Client: The target is a DUF2185 domain-containing protein from Bacteroidota, possibly just one domain of it: MANFKYKVKPEEVKDLIPSGRYCYASDKITVDGELVGYMHRETPEEAEDSGWRFYSGTEDEEYVENPYHFMMFDLNYIANCDPAIIPYLKSKTGLELERVEGTDEFRPVQD

The starting design is a 63-residue minibinder: MPYFHIRFDPDQSEEEFIEELEEALQEYFEEIGLADSPEGQALREALFEKQLKMFRIFMARFQ

A model of the two together, with the target as the first chain:
Amino acid sequence: MANFKYKVKPEEVKDLIPSGRYCYASDKITVDGELVGYMHRETPEEAEDSGWRFYSGTEDEEYVENPYHFMMFDLNYIANCDPAIIPYLKSKTGLELERVEGTDEFRPVQD
Amino acid sequence: MPYFHIRFDPDQSEEEFIEELEEALQEYFEEIGLADSPEGQALREALFEKQLKMFRIFMARFQ
């Protein structure tokens, strides 16, 4: 059985933030190697859920609705994939952020 | 503890997932040289329990 190939190999994962909370992320990030382009924090489903959900911004509607493409990861794993998210991880639930194109900065999504 | 993760498939039964997880763990522990050690057995059990817990949470979300 061929395993899912991730951008960051297990032996390369560093402790950039405390581990133990999970998130969901599009495999555009974890497999295809795209940066996070949009992220939002839902109300955690349970104590171990960070509430964070990450997207590259290149997904169409069908892609984001497919659970095969929107997988659980430890939050630190996504931080390894794209460290630019780290300053924002303590943001309040309900916040939606989009990356300013060409930068490592995120801004609240506008109407 | 090493980072270990396999793909969750929302269309699998839990039994099918467990079979796949056991196969993936066996292959992984052979790769890292711990398949036949007591330390490897304890670590494998911890990884198994964590992955199964996460799979159950995933399935509850996408039912």

Where is the site?

Consultant: It spans target strand residues such as Y22, Y24 and F70 to D74, helical residues including P10, P67, Y68 and Y77, and the loop glutamates E42, E45, E46 and E48. The starting design has no reliable placement on the target. All structures and binding effects here are computed estimates that only experiments could confirm.

Client: What is the predicted effect of the binder substitution M54Y on binding?

Consultant: Improvement, and a large one. With methionine at this position in the second helix, there is no dependable pose. Tyrosine packs against target Y22 and M72 and hydrogen-bonds to E48, so it probably anchors the helix by combining a broad ring with a polar tip. This becomes the best design so far.

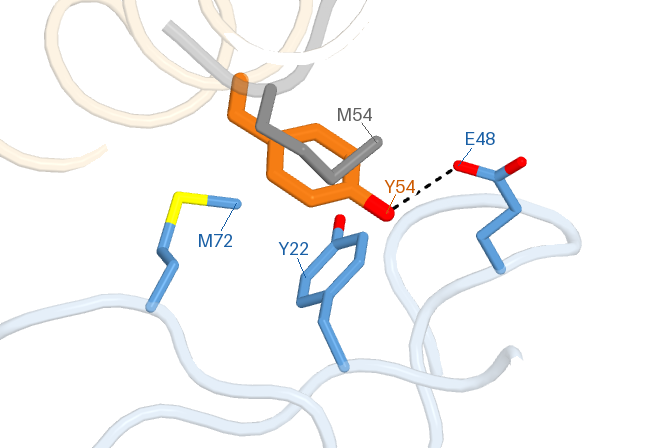
M54Y near target Y22, E48 and M72, with the old side chain gray, the new one orange and target residues blue. The close-ups each come from a single predicted structure, whose polar contacts are dashed; the text follows the consensus of the predictions, so the two can differ.

Client: Does adding R7K and K53R outperform that design?

Consultant: Yes, it is predicted to, and both carry forward. In the binder's loop, K7 keeps arginine's contacts with target Y68 and M71, giving up a salt bridge to D27 and gaining packing on F4. Binder position 53 pairs with target E48 before and after. Neither substitution can be credited separately.

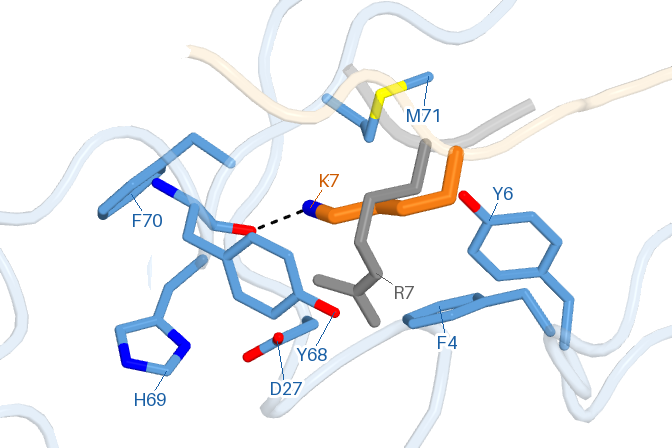
R7K near target F4, D27, Y68 and M71.

Client: Would E27A with F58V likely compromise the binder's hold?

Consultant: Yes, severely: the prediction no longer settles on a pose. Binder E27, in the first helix, had rested against target M1, while F58, in the second, only grazed Y24, P67 and F70 to M72. Shrinking either could remove support.

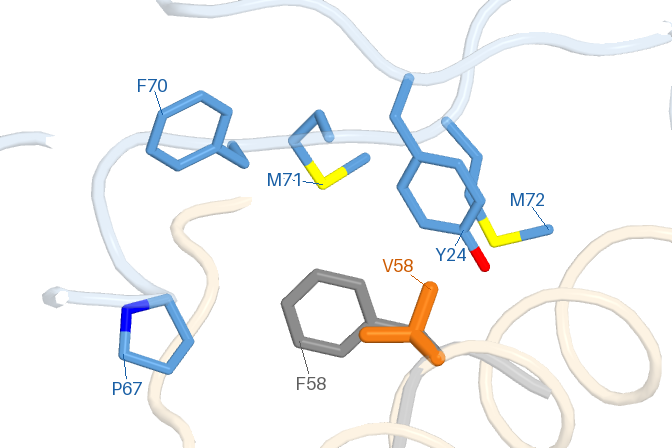
F58V overlaid on the earlier pose, near target Y24, P67 and M72.

Client: Is the Y3E and I6M variant expected to keep, gain or lose binding?

Consultant: It is likely to lose a great deal. Binder Y3 packs on target P10, V13, D74 and Y77 and hydrogen-bonds to N76; glutamate retains only P10 and V13. Binder position 6 trades a faint M71 contact for A2. Losing the ring and bringing negative charge near D74 may be the cost, though the pair clouds this.

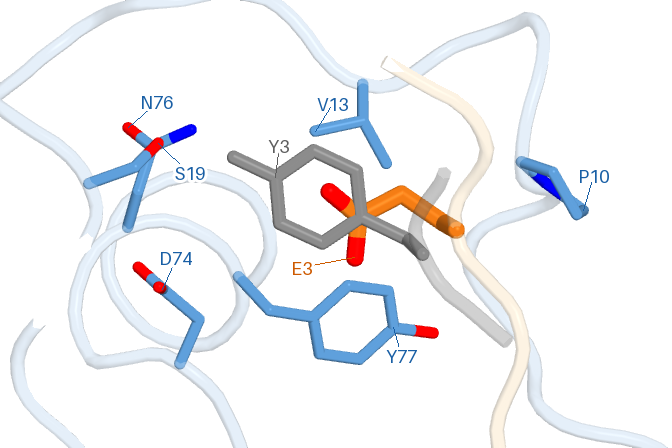
Y3E near target P10, V13, D74 and Y77.

Client: Is the I6Y and R53K variant predicted to be the better binder?

Consultant: No, it is predicted comparable and is not adopted. The new tyrosine packs on target N3, and lysine preserves the E48 salt bridge. Binder Y3 gains contacts while Y54 loses its hydrogen bond, so the effects may cancel.

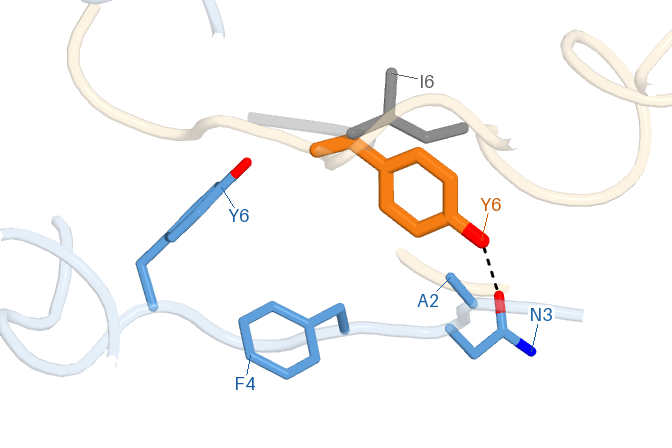
I6Y near target A2, N3 and F4.

Client: Give me a verdict on the predicted effect of F8Y with F58Y.

Consultant: Decline, a steep one, with no trustworthy pose. Binder F8 had packed on target M71, and F58 lay at the edge of the same largely nonpolar patch. An added hydroxyl may be hard to accommodate at either spot.

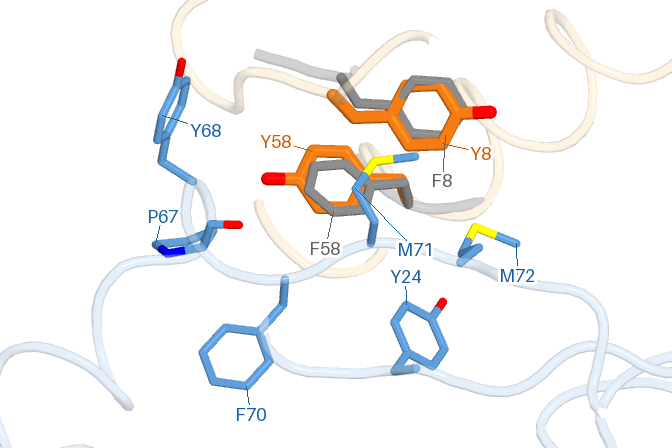
F8Y and F58Y overlaid on the earlier pose, near target P67, M71 and M72.

Client: Does F62L outperform the best design so far?

Consultant: No, it is predicted to underperform badly, and its placement becomes uncertain. F62, near the end of the binder's second helix, packs on target Y24 and P67. In this design, the smaller leucine may leave too little support.

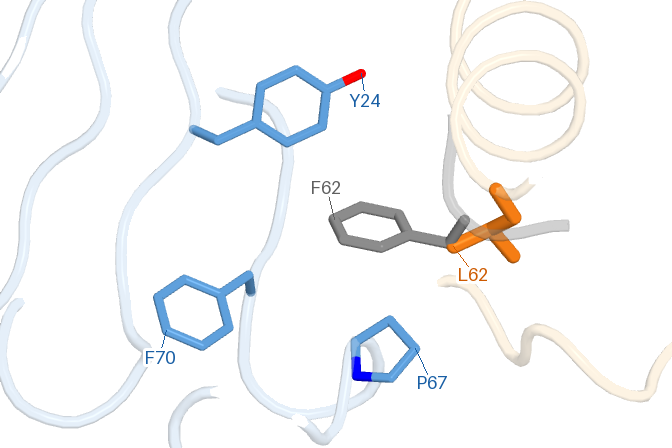
F62L near target Y24, P67 and F70.

Client: Would Y3V with F62V likely weaken the hold?

Consultant: Yes, it is expected to weaken greatly, with no clear docking. Short valines probably cannot cover what the rings did: the target's P10 and Y77 patch for binder Y3, and Y24 and P67 for F62.

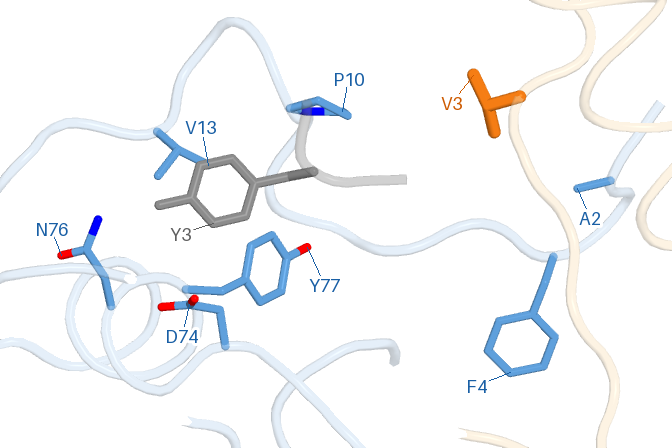
Y3V overlaid on the earlier pose, near target P10, V13 and Y77.

Client: Should R53N with I57K keep, gain or lose binding?

Consultant: A heavy loss is likely, and no firm pose emerges. Neutral asparagine cannot form binder R53's salt bridge to target E48. Lysine replaces an isoleucine packed on E46 and M72, and might suit the glutamate but not the methionine.

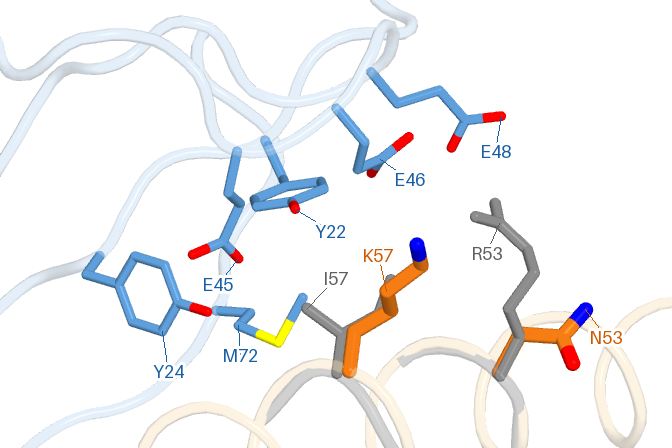
R53N and I57K overlaid on the earlier pose, near target E46, E48 and M72.

Client: Is R53N with Y54F predicted to bind better?

Consultant: No, far worse, again without a reliable pose. The pair removes both the salt bridge and the hydroxyl directed at target E48. That suggests this glutamate needs polar partners, without showing which matters more.

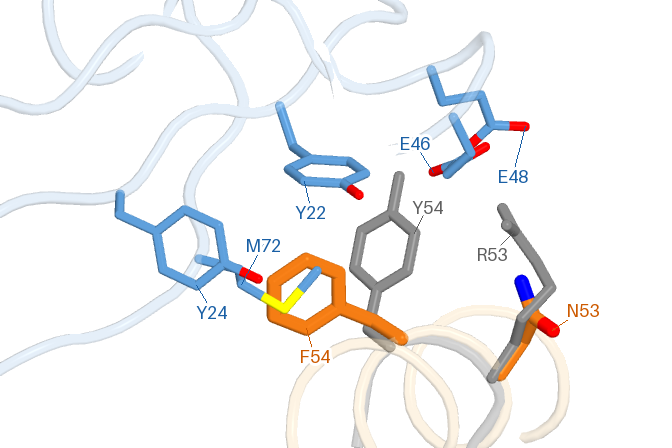
R53N and Y54F overlaid on the earlier pose, near target Y22, E48 and M72.

Client: What is predicted for F8M with F62Y?

Consultant: Decline, and a large one; the docking becomes doubtful. Flexible methionine replaces the ring against target M71, and a hydroxyl is added to the ring beside Y24 and P67. Either could disturb the packing.

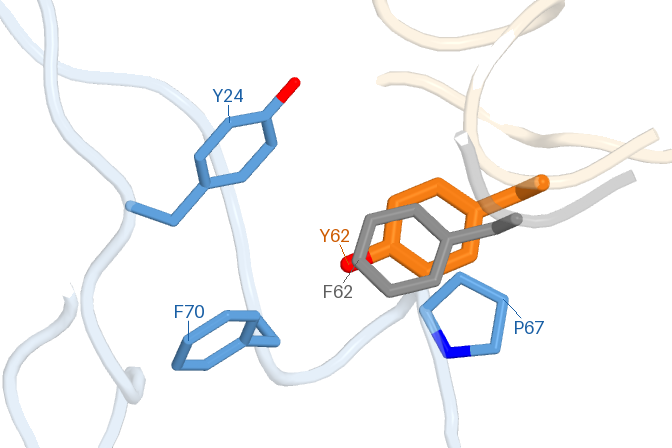
F62Y near target Y24, P67 and F70.

Client: Does R61M outperform the best design so far?

Consultant: No, it falls far behind in the prediction and has no settled pose. Binder R61, in the second helix, lies against target Y24 and forms salt bridges with E42 and E45. Methionine is long but uncharged, so those bridges probably matter, despite the like charge of the target's own R53 nearby.

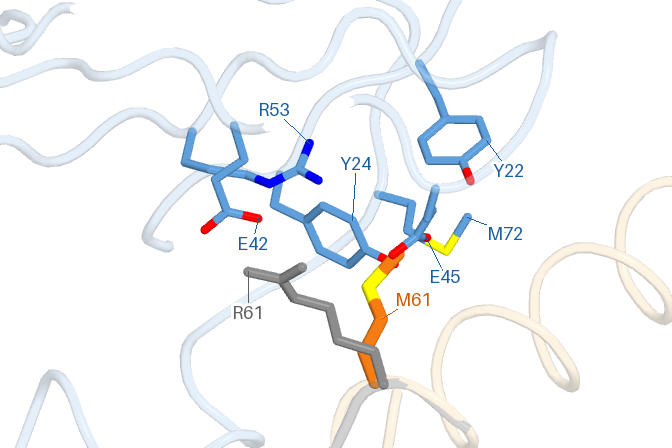
R61M overlaid on the earlier pose, near target Y24, E42, E45 and R53.

Client: Would H5L with F62L likely compromise the hold?

Consultant: Unlikely; it is predicted to tighten, making this the best design so far. In the binder's loop, L5 keeps histidine's contacts with target Y6 and F73 and exchanges Y77 for P10. L62 retains only P67, while binder F8 reaches M72 and D11 hydrogen-bonds to Y68. Since F62L alone fares badly, H5L appears to make the difference, perhaps because leucine suits this nonpolar patch, though it is not tried by itself.

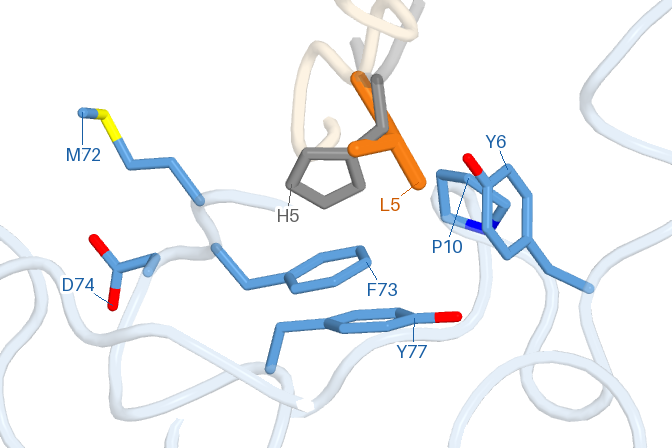
H5L near target Y6, P10, F73 and Y77.

Client: Is I18K with F58W expected to keep, gain or lose binding?

Consultant: It is likely to lose much of it. Position 18, in the binder's first helix, has no lasting target contact either way. Tryptophan turns F58's light touch into packing on target Y24, P67, M71 and M72, plus a hydrogen bond to the F70 backbone. However, binder F8 loses M72 and binder P10 loses P67.

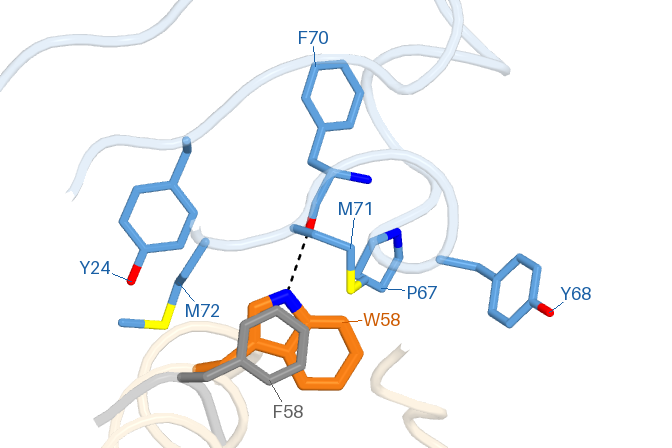
F58W near target Y24, P67, F70 and M72.

Client: Is M1E with F58W predicted to be the better binder?

Consultant: No, it is predicted much worse. The binder's first residue makes no stable contact in either form. W58 packs on target Y24 and M72 and again bonds to the F70 backbone, while binder L5, D11 and Y54 each lose some packing.

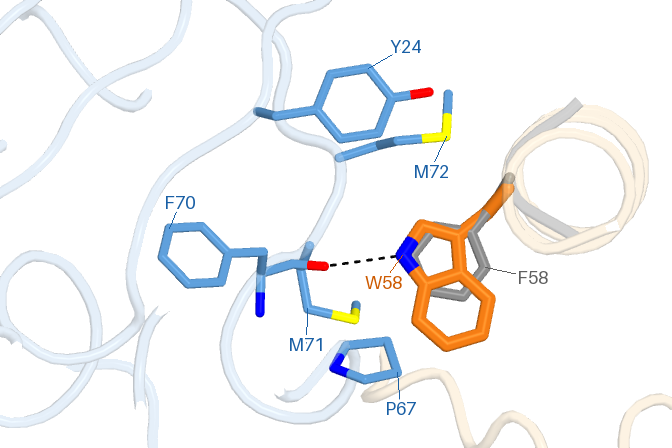
F58W near target Y24, F70 and M72.

Client: What verdict describes the prediction for P2E with P10D?

Consultant: Decline, a sharp one, leaving no credible pose. Binder P2 only brushed target E11, but binder P10 packed on P67 and Y68. Replacing both prolines may loosen the loop, and it adds negative charge facing an acid-rich target.

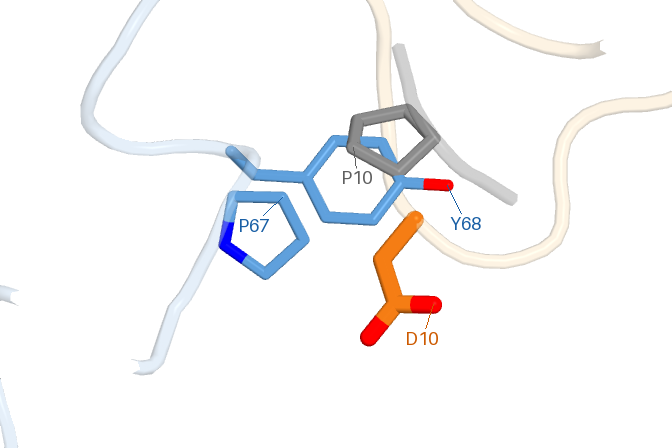
P10D near target P67 and Y68.

Client: Does F58W alone outperform the best design so far?

Consultant: No, it is predicted to underperform by a wide margin, so it could by itself account for both earlier tryptophan results. It again packs broadly and bonds to target F70, but binder F8, P10 and D11 lose contacts with M72, P67 and Y68. The larger ring may crowd the loop out of position.

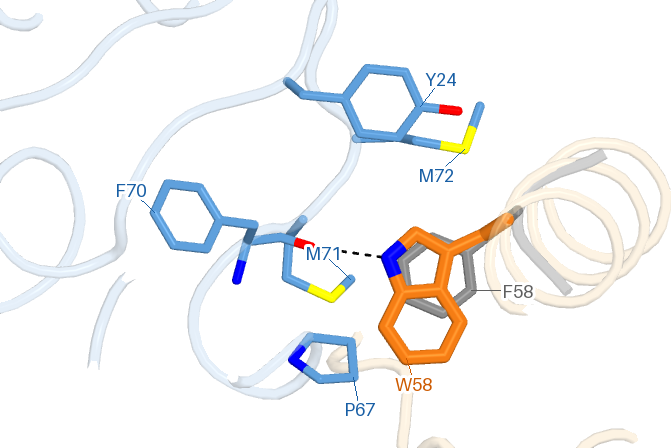
F58W near target Y24, P67, M71 and M72.

Client: Would D9Q with R61W likely compromise the hold?

Consultant: Yes, drastically, with no dependable pose predicted. Binder D9, in the loop, hardly met target Y68. Tryptophan cannot replace R61's salt bridges to E42 and E45, which fits the R61M result, although D9Q may contribute.

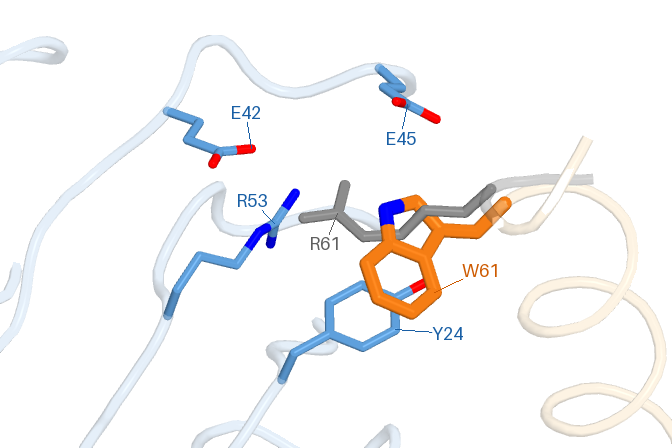
R61W near target Y24, E42, E45 and R53.

Client: Which design is best overall?

Consultant: The one carrying H5L, R7K, K53R, M54Y and F62L, which has a confidently modelled interface and is predicted to bind far better than the start: MPYFLIKFDPDQSEEEFIEELEEALQEYFEEIGLADSPEGQALREALFEKQLRYFRIFMARLQ

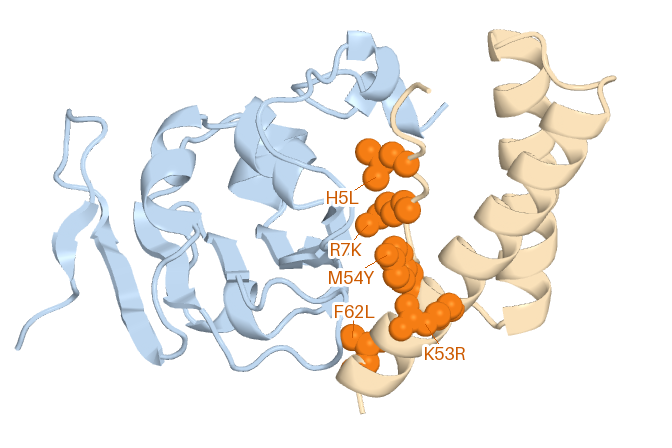
The final complex, with the target pale blue, the binder pale orange and side chains that differ from the start as orange spheres.

Client: What does this target want from a binder?

Consultant: The predictions favor two gripping surfaces. On the binder's second helix, they favor tyrosine at 54 against target Y22, M72 and E48, arginine at 61 for E42 and E45, and a positive residue at 53 for E48. Nonpolar I57 sits on M72, and L62 on P67, though L62 is favored only alongside L5.

In the binder's loop, they favor Y3 and L5 on the patch around target P10 and F73, K7 and F8 on M71, and P10 and D11 on Y68. Most of that loop evidence comes from paired substitutions, so it is less certain.

They disfavor removing the charge at 61, stripping target E48 of its polar partners, shrinking Y3 and enlarging F58 to tryptophan, whose extra contacts come with losses elsewhere.